How does a helix grip a protein surface where greasy side chains lie among charged ones? Burying nonpolar surface is favorable, but it demands a close fit, and any charge brought along must trade water for a suitable partner. Here the surface belongs to simian nuclear mitotic apparatus protein 1, and the binder is an 80-residue miniprotein that meets it with two helices.

Target sequence: MTIHATRGAALLSWVNSLHVADPVEAILQLQDCSIFIKIIDRIHGTEEGQQILQQPVPERLDFVCSFLQKNRKHPSSPECLVSAQKVLEGSELELAKMTMLLLYHSTVSSKSPRDWEQFEYKIQAELAVILKFVLDHEDGLNLNEDLENFLQKAQGRVGAQENCVVK

Starting binder: QEHDDDDDEDEDEEALDEEDVQELLELVIILIREDREEYKGGDGKDGRDRKRERRELHAKLEGALREFLRRRRRFRRRRR

Predicted structure:
């Protein structure tokens, strides 16, 4: 159930680094989608989000979900990446998934490849792990399930020095 | 071994972590953009050389990431 702590921290650090709003300290604070919409406008250099921000959260969700679908490598895929119902119910997992996808699309569209220099090396490394994961799985049939498993599992953390698990 | 072996690894890991981490992230970003550019561009070019080059970059990234995660796993609790 719980979000992988290091991955959650890296995603929040990335969101906060864009300075589209006051810093947030928890993924659940993204629930009203206002920050997502401001990020989307930043990526495209547009002001379309200003009108959407005046709408109720369901309309904001529709906007964000449509953006994420249109900007997939495979936009015609029938797979539903984001459940609006789960977001409305306060799913941190769903919000983290949206953030992860938005980070990835920002990277695809990026005009500023140097923003990561401001992060601690620990955060930069985790961002690289996150981006690599999406890159490796976006052609797959079960991207949504893969993302959820990735965000819930402590892949690097399970391998403590005592090492009951070896891959 | 987890901490006292760190003199050599501390300098390598500190400088290597910063430079290696920045290089790792740059490699991932390059691969992502090249992957999307090839797919979106649809040049239809018979890109065996491009495919080979991209595969080589993926292998370099996979090796760097695996090494980074291996070092991070060994080192994680003692660096605080």
């Amino acid at each position: 159930m719980t979000i992988h702590a290091t991955r959650g921290a890296a995603l929040l650090s990335w969101v906060n680094s864009l300075h589209v709003a006051d810093p947030v300290e928890a993924i659940l604070q993204l629930q009203d989608c206002s920050i997502f919409i401001k990020i989307i406008d930043r990526i495209h250099g547009t002001e379309e989000g200003q009108q959407i921000l005046q709408q109720p959260v369901p309309e904001r969700l529709d906007f964000v979900c449509s953006f994420l679908q249109k900007n997939r490598k495979h936009p015609s895929s029938p797979e539903c990446l984001v459940s609006a119902q789960k977001v409305l119910e306060g799913s941190e997992l769903e919000l983290a998934k949206m953030t992860m996808l938005l980070l990835y699309h920002s990277t695809v569209s990026s005009k500023s490849p140097r923003d990561w220099e401001q992060f601690e090396y620990k955060i930069q490394a985790e961002l690289a792990v996150i981006l690599k994961f999406v890159l490796d799985h976006e052609d797959g049939l079960n991207l949504n399930e893969d993302l959820e498993n990735f965000l819930q599992k402590a892949q690097g953390r399970v391998g403590a020095q005592e090492n009951c698990v070896v891959k | 071994q987890e901490h006292d072996d760190d003199d050599d690894e501390d300098e390598d890991e500190e400088a290597l972590d910063e430079e290696d981490v920045q290089e790792l992230l740059e490699l991932v970003i390059i691969l992502i953009r090249e992957d999307r550019e090839e797919y979106k561009g649809g040049d239809g070019k018979d890109g065996r050389d491009r495919k080979r080059e991209r595969r080589e970059l993926h292998a370099k990234l996979e090796g760097a990431l695996r090494e980074f995660l291996r070092r991070r796993r060994r080192f994680r609790r003692r660096r605080r």

Every structure and binding outcome below is a computed prediction, not a measurement. Edits are always to the binder, and each round is compared with the current lead, initially the starting design.

Q: Round 1 makes Asp7→Arg and Arg36→His in the first helix. Asp7 has no lasting target contact. Arg36 hydrogen-bonds to the backbone of target Asn71, lies against Lys73 and Val108, and forms a salt bridge with Glu138. On a budget that covers only improvements, does this pair qualify?

A: It doesn't; predicted binding goes down, and the lead stays. No reliable bound arrangement emerges. Histidine, shorter and mostly uncharged, probably cannot replace arginine's polar links, though Asp7→Arg may contribute.

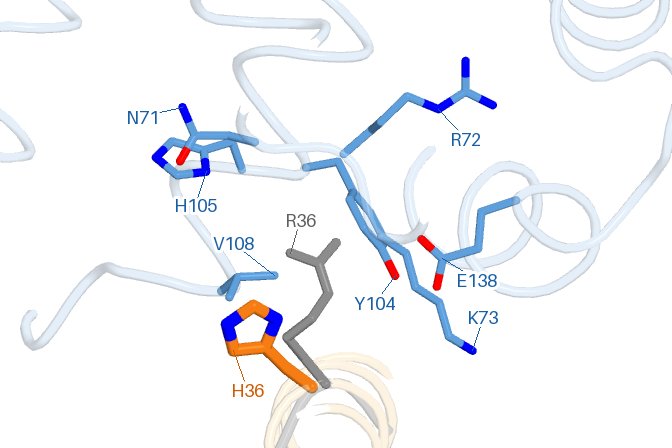
Arg36→His near target Asn71, Lys73, Val108 and Glu138, with the old side chain gray, the new one orange and target residues blue. Each close-up shows one of several predicted models, with close polar atoms joined by dashes; the description keeps to bonds found in a majority of the models.

Q: Round 2 makes Asp17→Tyr and Leu24→Met in the first helix and Arg73→Leu in the second. Of these, only Leu24 steadily touches the target, at Ala128. Is this bad news for binding?

A: No, good news: predicted binding rises, and this becomes the current lead. Tyr17 rests on target Tyr121, and Met24 reaches both Ala125 and Ala128. Binder Leu73 makes no steady contact, and His58 leaves target Leu135. Added nonpolar contact plausibly helps, but no single edit can claim the gain.

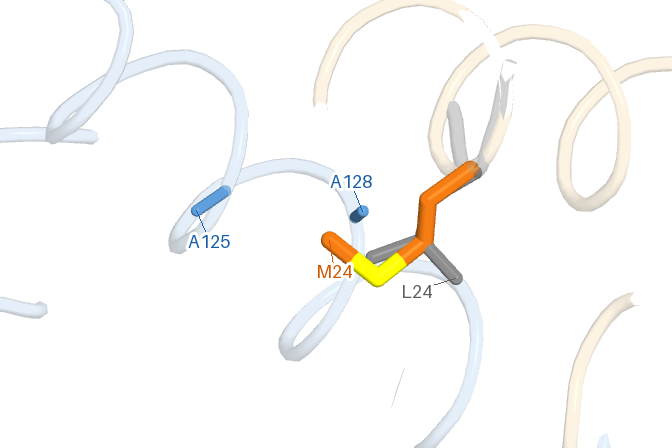
Leu24→Met beside target Ala125 and Ala128.

Q: Round 3 makes Leu25→His and Arg36→Glu. Leu25, in the first helix, nestles against target Trp116, Gln124 and Ala128, while Arg36 pairs with target Glu138. Does this strengthen, weaken or preserve binding?

A: It weakens it greatly, by this estimate, and is dropped. The binder has no dependable placement. Either edit could be responsible: one puts a polar ring in a greasy spot, and the other faces an acid toward an acid.

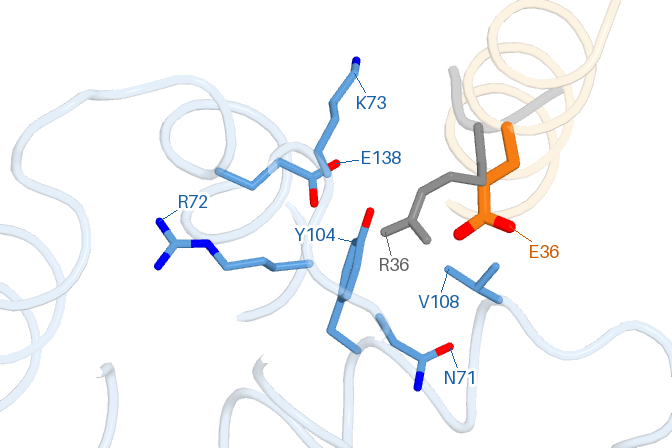
Arg36→Glu near target Lys73, Val108 and Glu138.

Q: Round 4 makes Gln22→Arg, at a first-helix position that only grazes target Gln124. Does it earn a place in the budget?

A: It doesn't; predicted binding is about flat, so Gln22 stays. Arg22 lies against target Glu117, and binder Tyr39 and His58 gain hydrogen bonds to target His74 and Asp136. Extra contacts evidently need not add up to a better design.

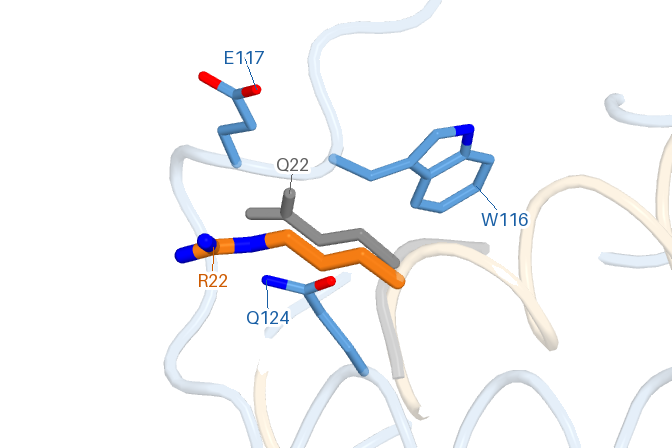
Gln22→Arg near target Trp116, Glu117 and Gln124.

Q: Round 5 makes Val21→Trp. This first-helix valine sits among target Tyr121, Gln124 and Ala125. Frankly, is that bad news?

A: Yes, predicted binding suffers badly, and Val21 stays. The model finds no convincing complex. The bulky indole probably cannot fit where the helices approach so closely.

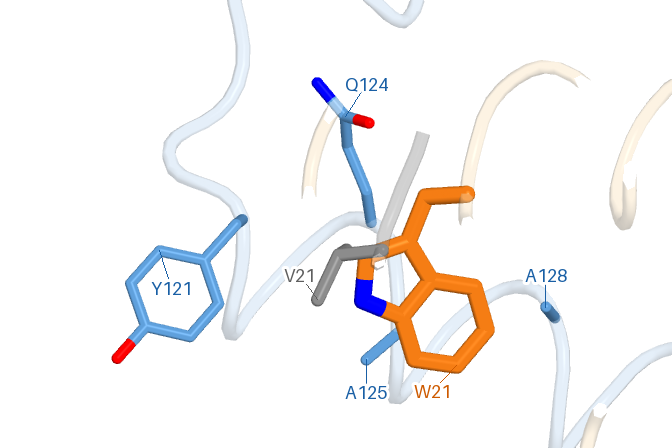
Val21→Trp beside target Tyr121, Gln124, Ala125 and Ala128.

Q: Round 6 makes Val21→Ile, against the same target Tyr121, Gln124 and Ala125. What is the best estimate: stronger, weaker or unchanged?

A: Weaker, by this estimate, though less so than with tryptophan, and the lead holds. Again the binder's placement is uncertain. Isoleucine adds just one carbon, which suggests that valine already fills the space.

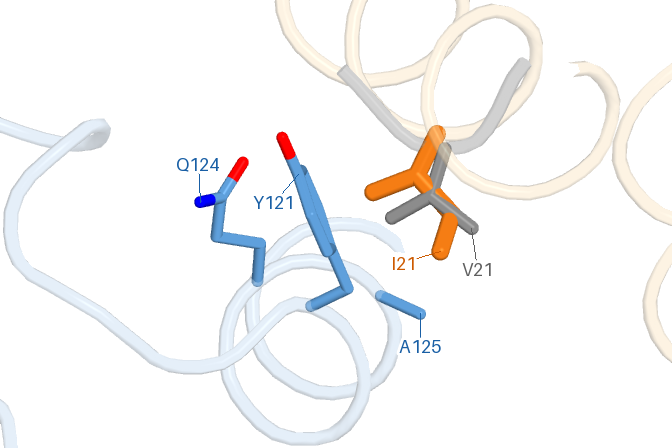
Val21→Ile beside target Tyr121, Gln124 and Ala125.

Q: Round 7 makes Tyr17→Leu and Arg76→Glu. Tyr17 leans on target Tyr121, while Arg76, in the second helix, has no regular partner. Does the pair qualify as an improvement?

A: It qualifies; predicted binding goes up, and both edits enter the lead. Leu17 keeps the Tyr121 contact, so an aromatic ring seems unnecessary there. Glu76 forms a salt bridge with target Lys122, and binder Tyr39 hydrogen-bonds to target His74. This round cannot divide the credit.

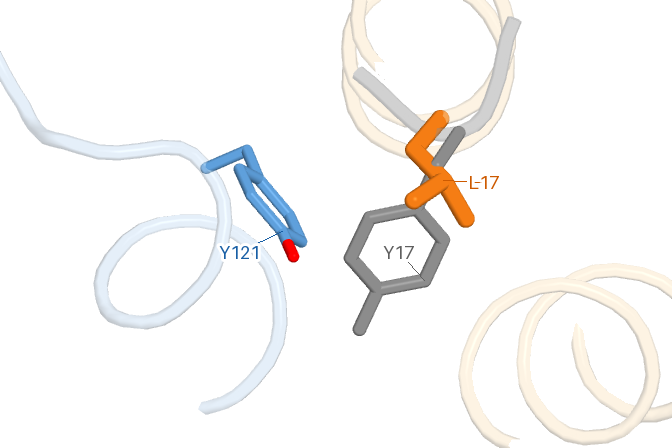
Tyr17→Leu beside target Tyr121.

Q: Round 8 makes Asp35→Arg in the first helix and Leu61→Ile in the second. Asp35 pairs with target Lys73 and touches Leu135, but also sits near the like-charged Glu138. Leu61 lies along target Lys132. Should we expect trouble?

A: Yes, predicted binding suffers severely, and neither edit is kept. No trustworthy pose results. Turning attraction to target Lys73 into repulsion may outweigh any relief near Glu138, although isoleucine's different branching could also disturb the fit.

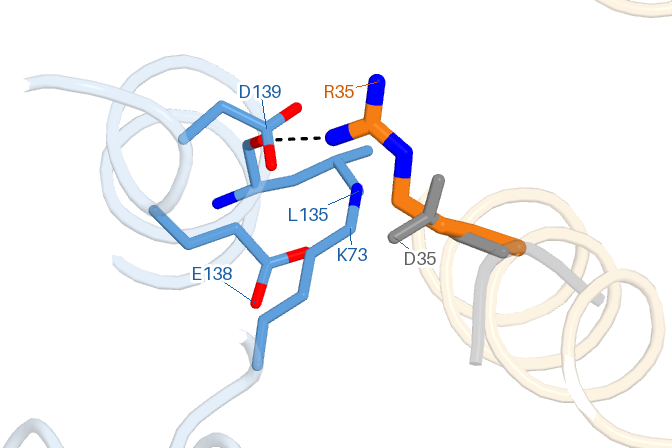
Asp35→Arg near target Lys73, Leu135 and Glu138.

Q: Round 9 makes Glu76→Gln, neutralizing the salt-bridge partner of target Lys122. Does that strengthen, weaken or preserve binding?

A: It roughly preserves it, by this estimate, and the lead keeps Glu76. Gln76 has no lasting target contact. The bridge therefore seems to be worth little, as is common for ion pairs exposed to water.

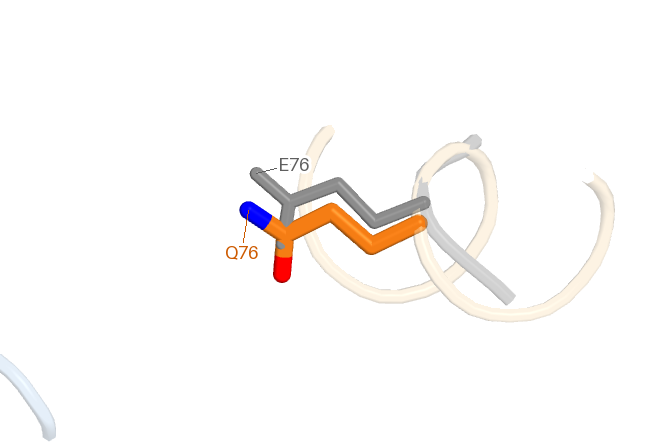
Glu76→Gln, with the old binder overlaid on the new pose and no target residue near enough to draw.

Q: Round 10 makes Phe68→Arg. This second-helix ring covers target Tyr121 and Ala125. If only gains get funded, does it qualify?

A: It doesn't; predicted binding falls, and Phe68 stays. Arg68 makes no steady contact, and the binder shifts on the target. A flexible, charged side chain is probably a poor cover for this nonpolar patch.

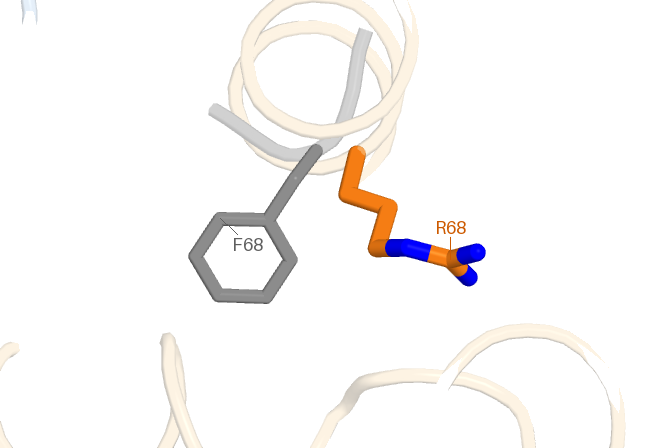
Phe68→Arg, with the old binder overlaid on the new pose and no target residue within drawing range.

Q: Round 11 makes Gln22→Lys, where the glutamine just brushes target Glu117 and Gln124. Is this bad news for binding?

A: No, predicted binding rises, and Lys22 joins the lead. It brushes the same residues just as lightly. Attraction to target Glu117 is tempting as a reason, but arginine brought the same charge without benefit. The contacts do not explain this gain.

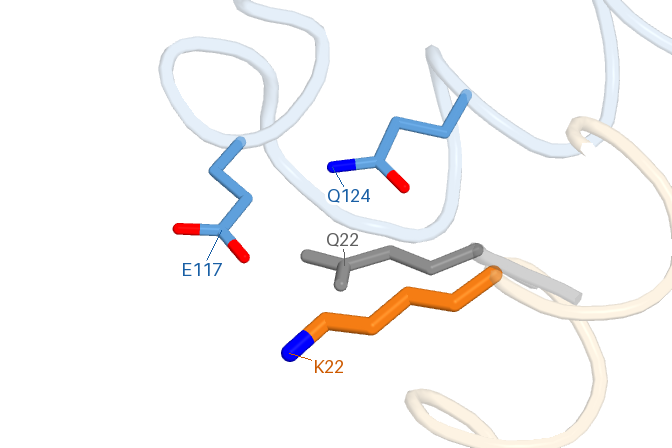
Gln22→Lys near target Glu117 and Gln124.

Q: Round 12 makes Glu18→Tyr and Arg33→Ser in the first helix. Glu18 rests against target Tyr121. Arg33 hydrogen-bonds to the backbone of target Thr107 and touches Ser110. Which way does the estimate go?

A: Toward weaker binding, so the lead is unchanged. Tyr18 only skims target Tyr121 and Gln124, and Ser33 loses contact, probably being too short. Binder Phe68 and Arg72 gain contact with target Tyr121, and Glu76 bridges to target Lys122, apparently without compensating. Either edit may carry the cost.

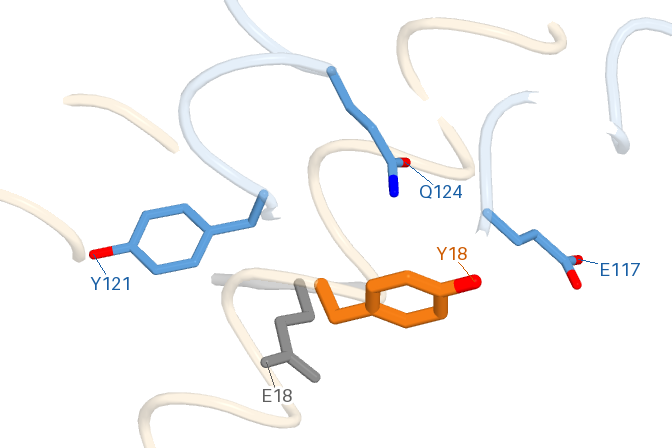
Glu18→Tyr near target Glu117, Tyr121 and Gln124.

Q: Round 13 makes Ile29→Leu in the first helix and Glu62→Arg in the second. Ile29 touches target Thr107 and Trp116. Glu62 pairs with target Lys132, close to the like-charged Asp136. Does this variant merit the budget?

A: It doesn't; predicted binding drops steeply, and it is set aside. Leu29 keeps only Thr107, Arg62 hardly reaches Lys132, and binder Arg33 loses its backbone hydrogen bond. Reversing the charge opposite target Lys132 is a plausible cause, though it is not tested alone.

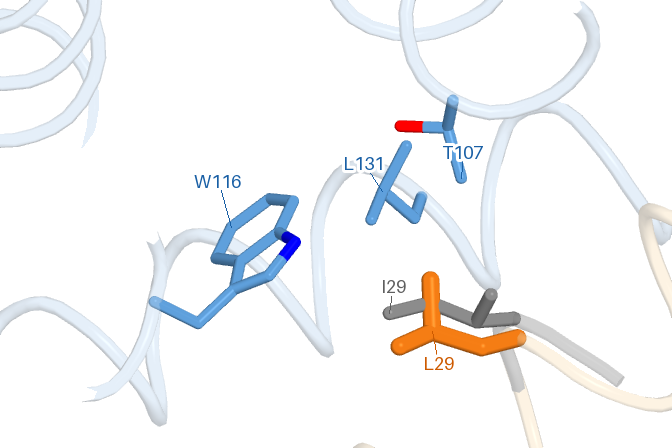
Ile29→Leu near target Thr107, Trp116 and Leu131.

Q: Round 14 makes Leu17→Phe and Arg33→His. Leu17 touches target Tyr121, and Arg33 engages target Thr107 and Ser110. Plainly put, does binding suffer?

A: Yes, heavily in the prediction, and the lead stands. His33 hydrogen-bonds to the target backbone at Thr107 and Ser110 and touches Val108, but the binder shifts, and both Phe17 and binder Glu14 lose target Tyr121. Tyrosine was accommodated at position 17, so ring size alone is an unlikely explanation. The shorter histidine may pull the helix out of position.

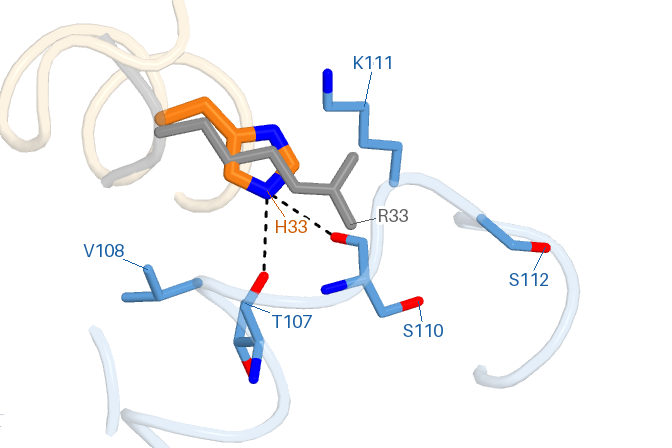
Arg33→His near target Thr107, Val108 and Ser110.

Q: Round 15 makes Arg36→His and Leu65→Asp. Arg36 links to target Asn71 and Glu138 and lies against Lys73 and Val108. Leu65, in the second helix, touches target Lys132. Is binding strengthened, weakened or preserved?

A: Weakened, by this estimate, and neither edit carries forward. His36 touches target Lys73, Tyr104 and Val108 but lacks arginine's polar links. Asp65 bridges to target Lys132, and binder His58 hydrogen-bonds to target Asp136. Those gains seemingly cannot repay the losses, which echoes round 1 without isolating position 36.

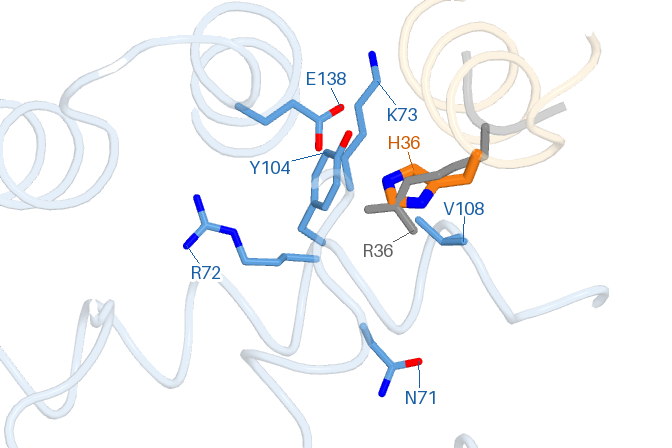
Arg36→His near target Asn71, Lys73, Tyr104, Val108 and Glu138.

Q: Round 16 makes Met24→Trp and Arg33→Ser. Met24 sits on target Ala128, and Arg33 holds the backbone of target Thr107. Does this pair qualify for funding?

A: It doesn't; predicted binding goes far down, and the lead remains. Trp24 finds no steady contact, and Ser33 touches target Lys111 instead. Binder His58 and Leu65 gain packing, but Leu31 leaves target Leu135, Arg36 loses target Asn71, and Glu62 loses its salt bridge. Tryptophan's bulk may unsettle the interface, compounding the missing arginine.

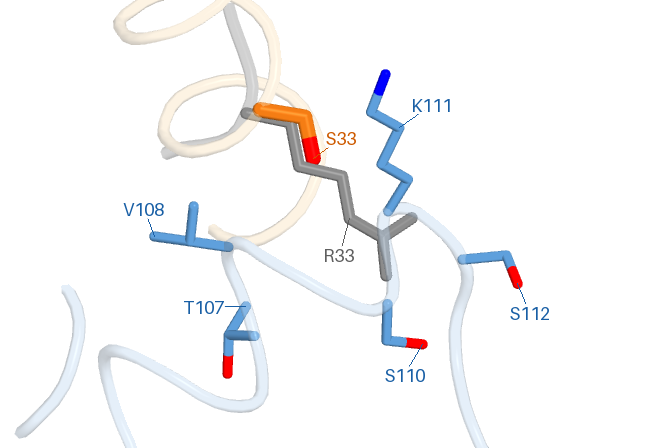
Arg33→Ser near target Thr107, Ser110 and Lys111.

Q: Round 17 makes Ile29→Thr and Phe68→Tyr. Ile29 touches target Thr107 and Trp116, while Phe68 in the current lead touches target Ala125. Is that bad news?

A: No, good news: predicted binding rises, and both edits are kept. Thr29 touches only Thr107, Tyr68 covers Tyr121 as well as Ala125, and binder Glu62 adds packing against target Lys132. Broader aromatic contact may help, though the edits are not separated. Position 29 apparently can do without Trp116.

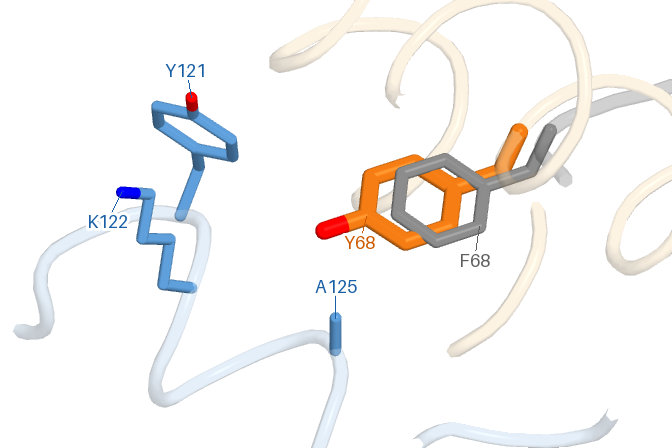
Phe68→Tyr near target Tyr121, Lys122 and Ala125.

That design is the best overall, with a confidently modelled interface and far better predicted binding than the start. It carries Leu17, Lys22, Met24, Thr29, Tyr68, Leu73 and Glu76.

Final binder: QEHDDDDDEDEDEEALLEEDVKEMLELVTILIREDREEYKGGDGKDGRDRKRERRELHAKLEGALREYLRRRLRFERRRR

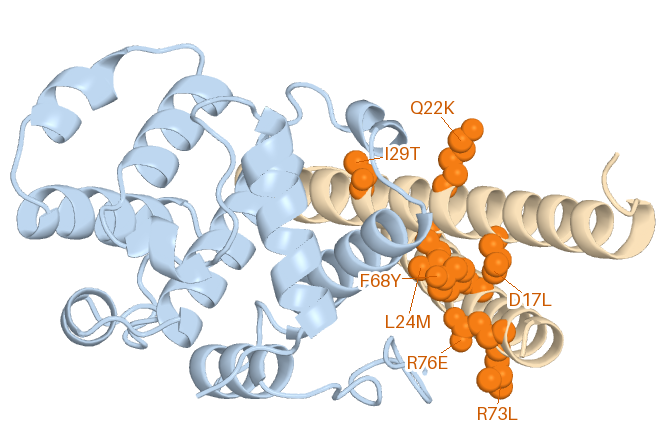
The final complex, with the target pale blue, the binder pale orange and side chains that differ from the start as orange spheres.

The predictions favor a closely fitted nonpolar stripe on the binder's first helix. Val21, Met24 and Leu25 meet the target around Ala125 and Ala128, with Leu25 reaching Trp116. Binder Val28, Leu31 and Ile32 continue the stripe over target Leu131 and Leu135, though they are never varied. Position 21 prefers valine to anything larger that was tried. Around target Tyr121, the favored design uses leucine at binder position 17 and an aromatic ring at 68, and it accepts threonine at 29 beside target Thr107.

Among polar contacts, the predictions favor keeping the long binder arginines at 33 and 36, which reach the target's backbone, with Arg36 also pairing with target Glu138. They favor acids at binder 35 and 62, facing target Lys73 and Lys132. Evidence for these four positions comes only from paired edits. Lysine at 22 helps for unclear reasons, while the charge at 76 appears dispensable. The changes to avoid, by these estimates, are extra bulk at 21, tryptophan at 24, histidine at 25, arginine at 68, shorter side chains at 33 or 36, and charge reversals at 35, 36 or 62.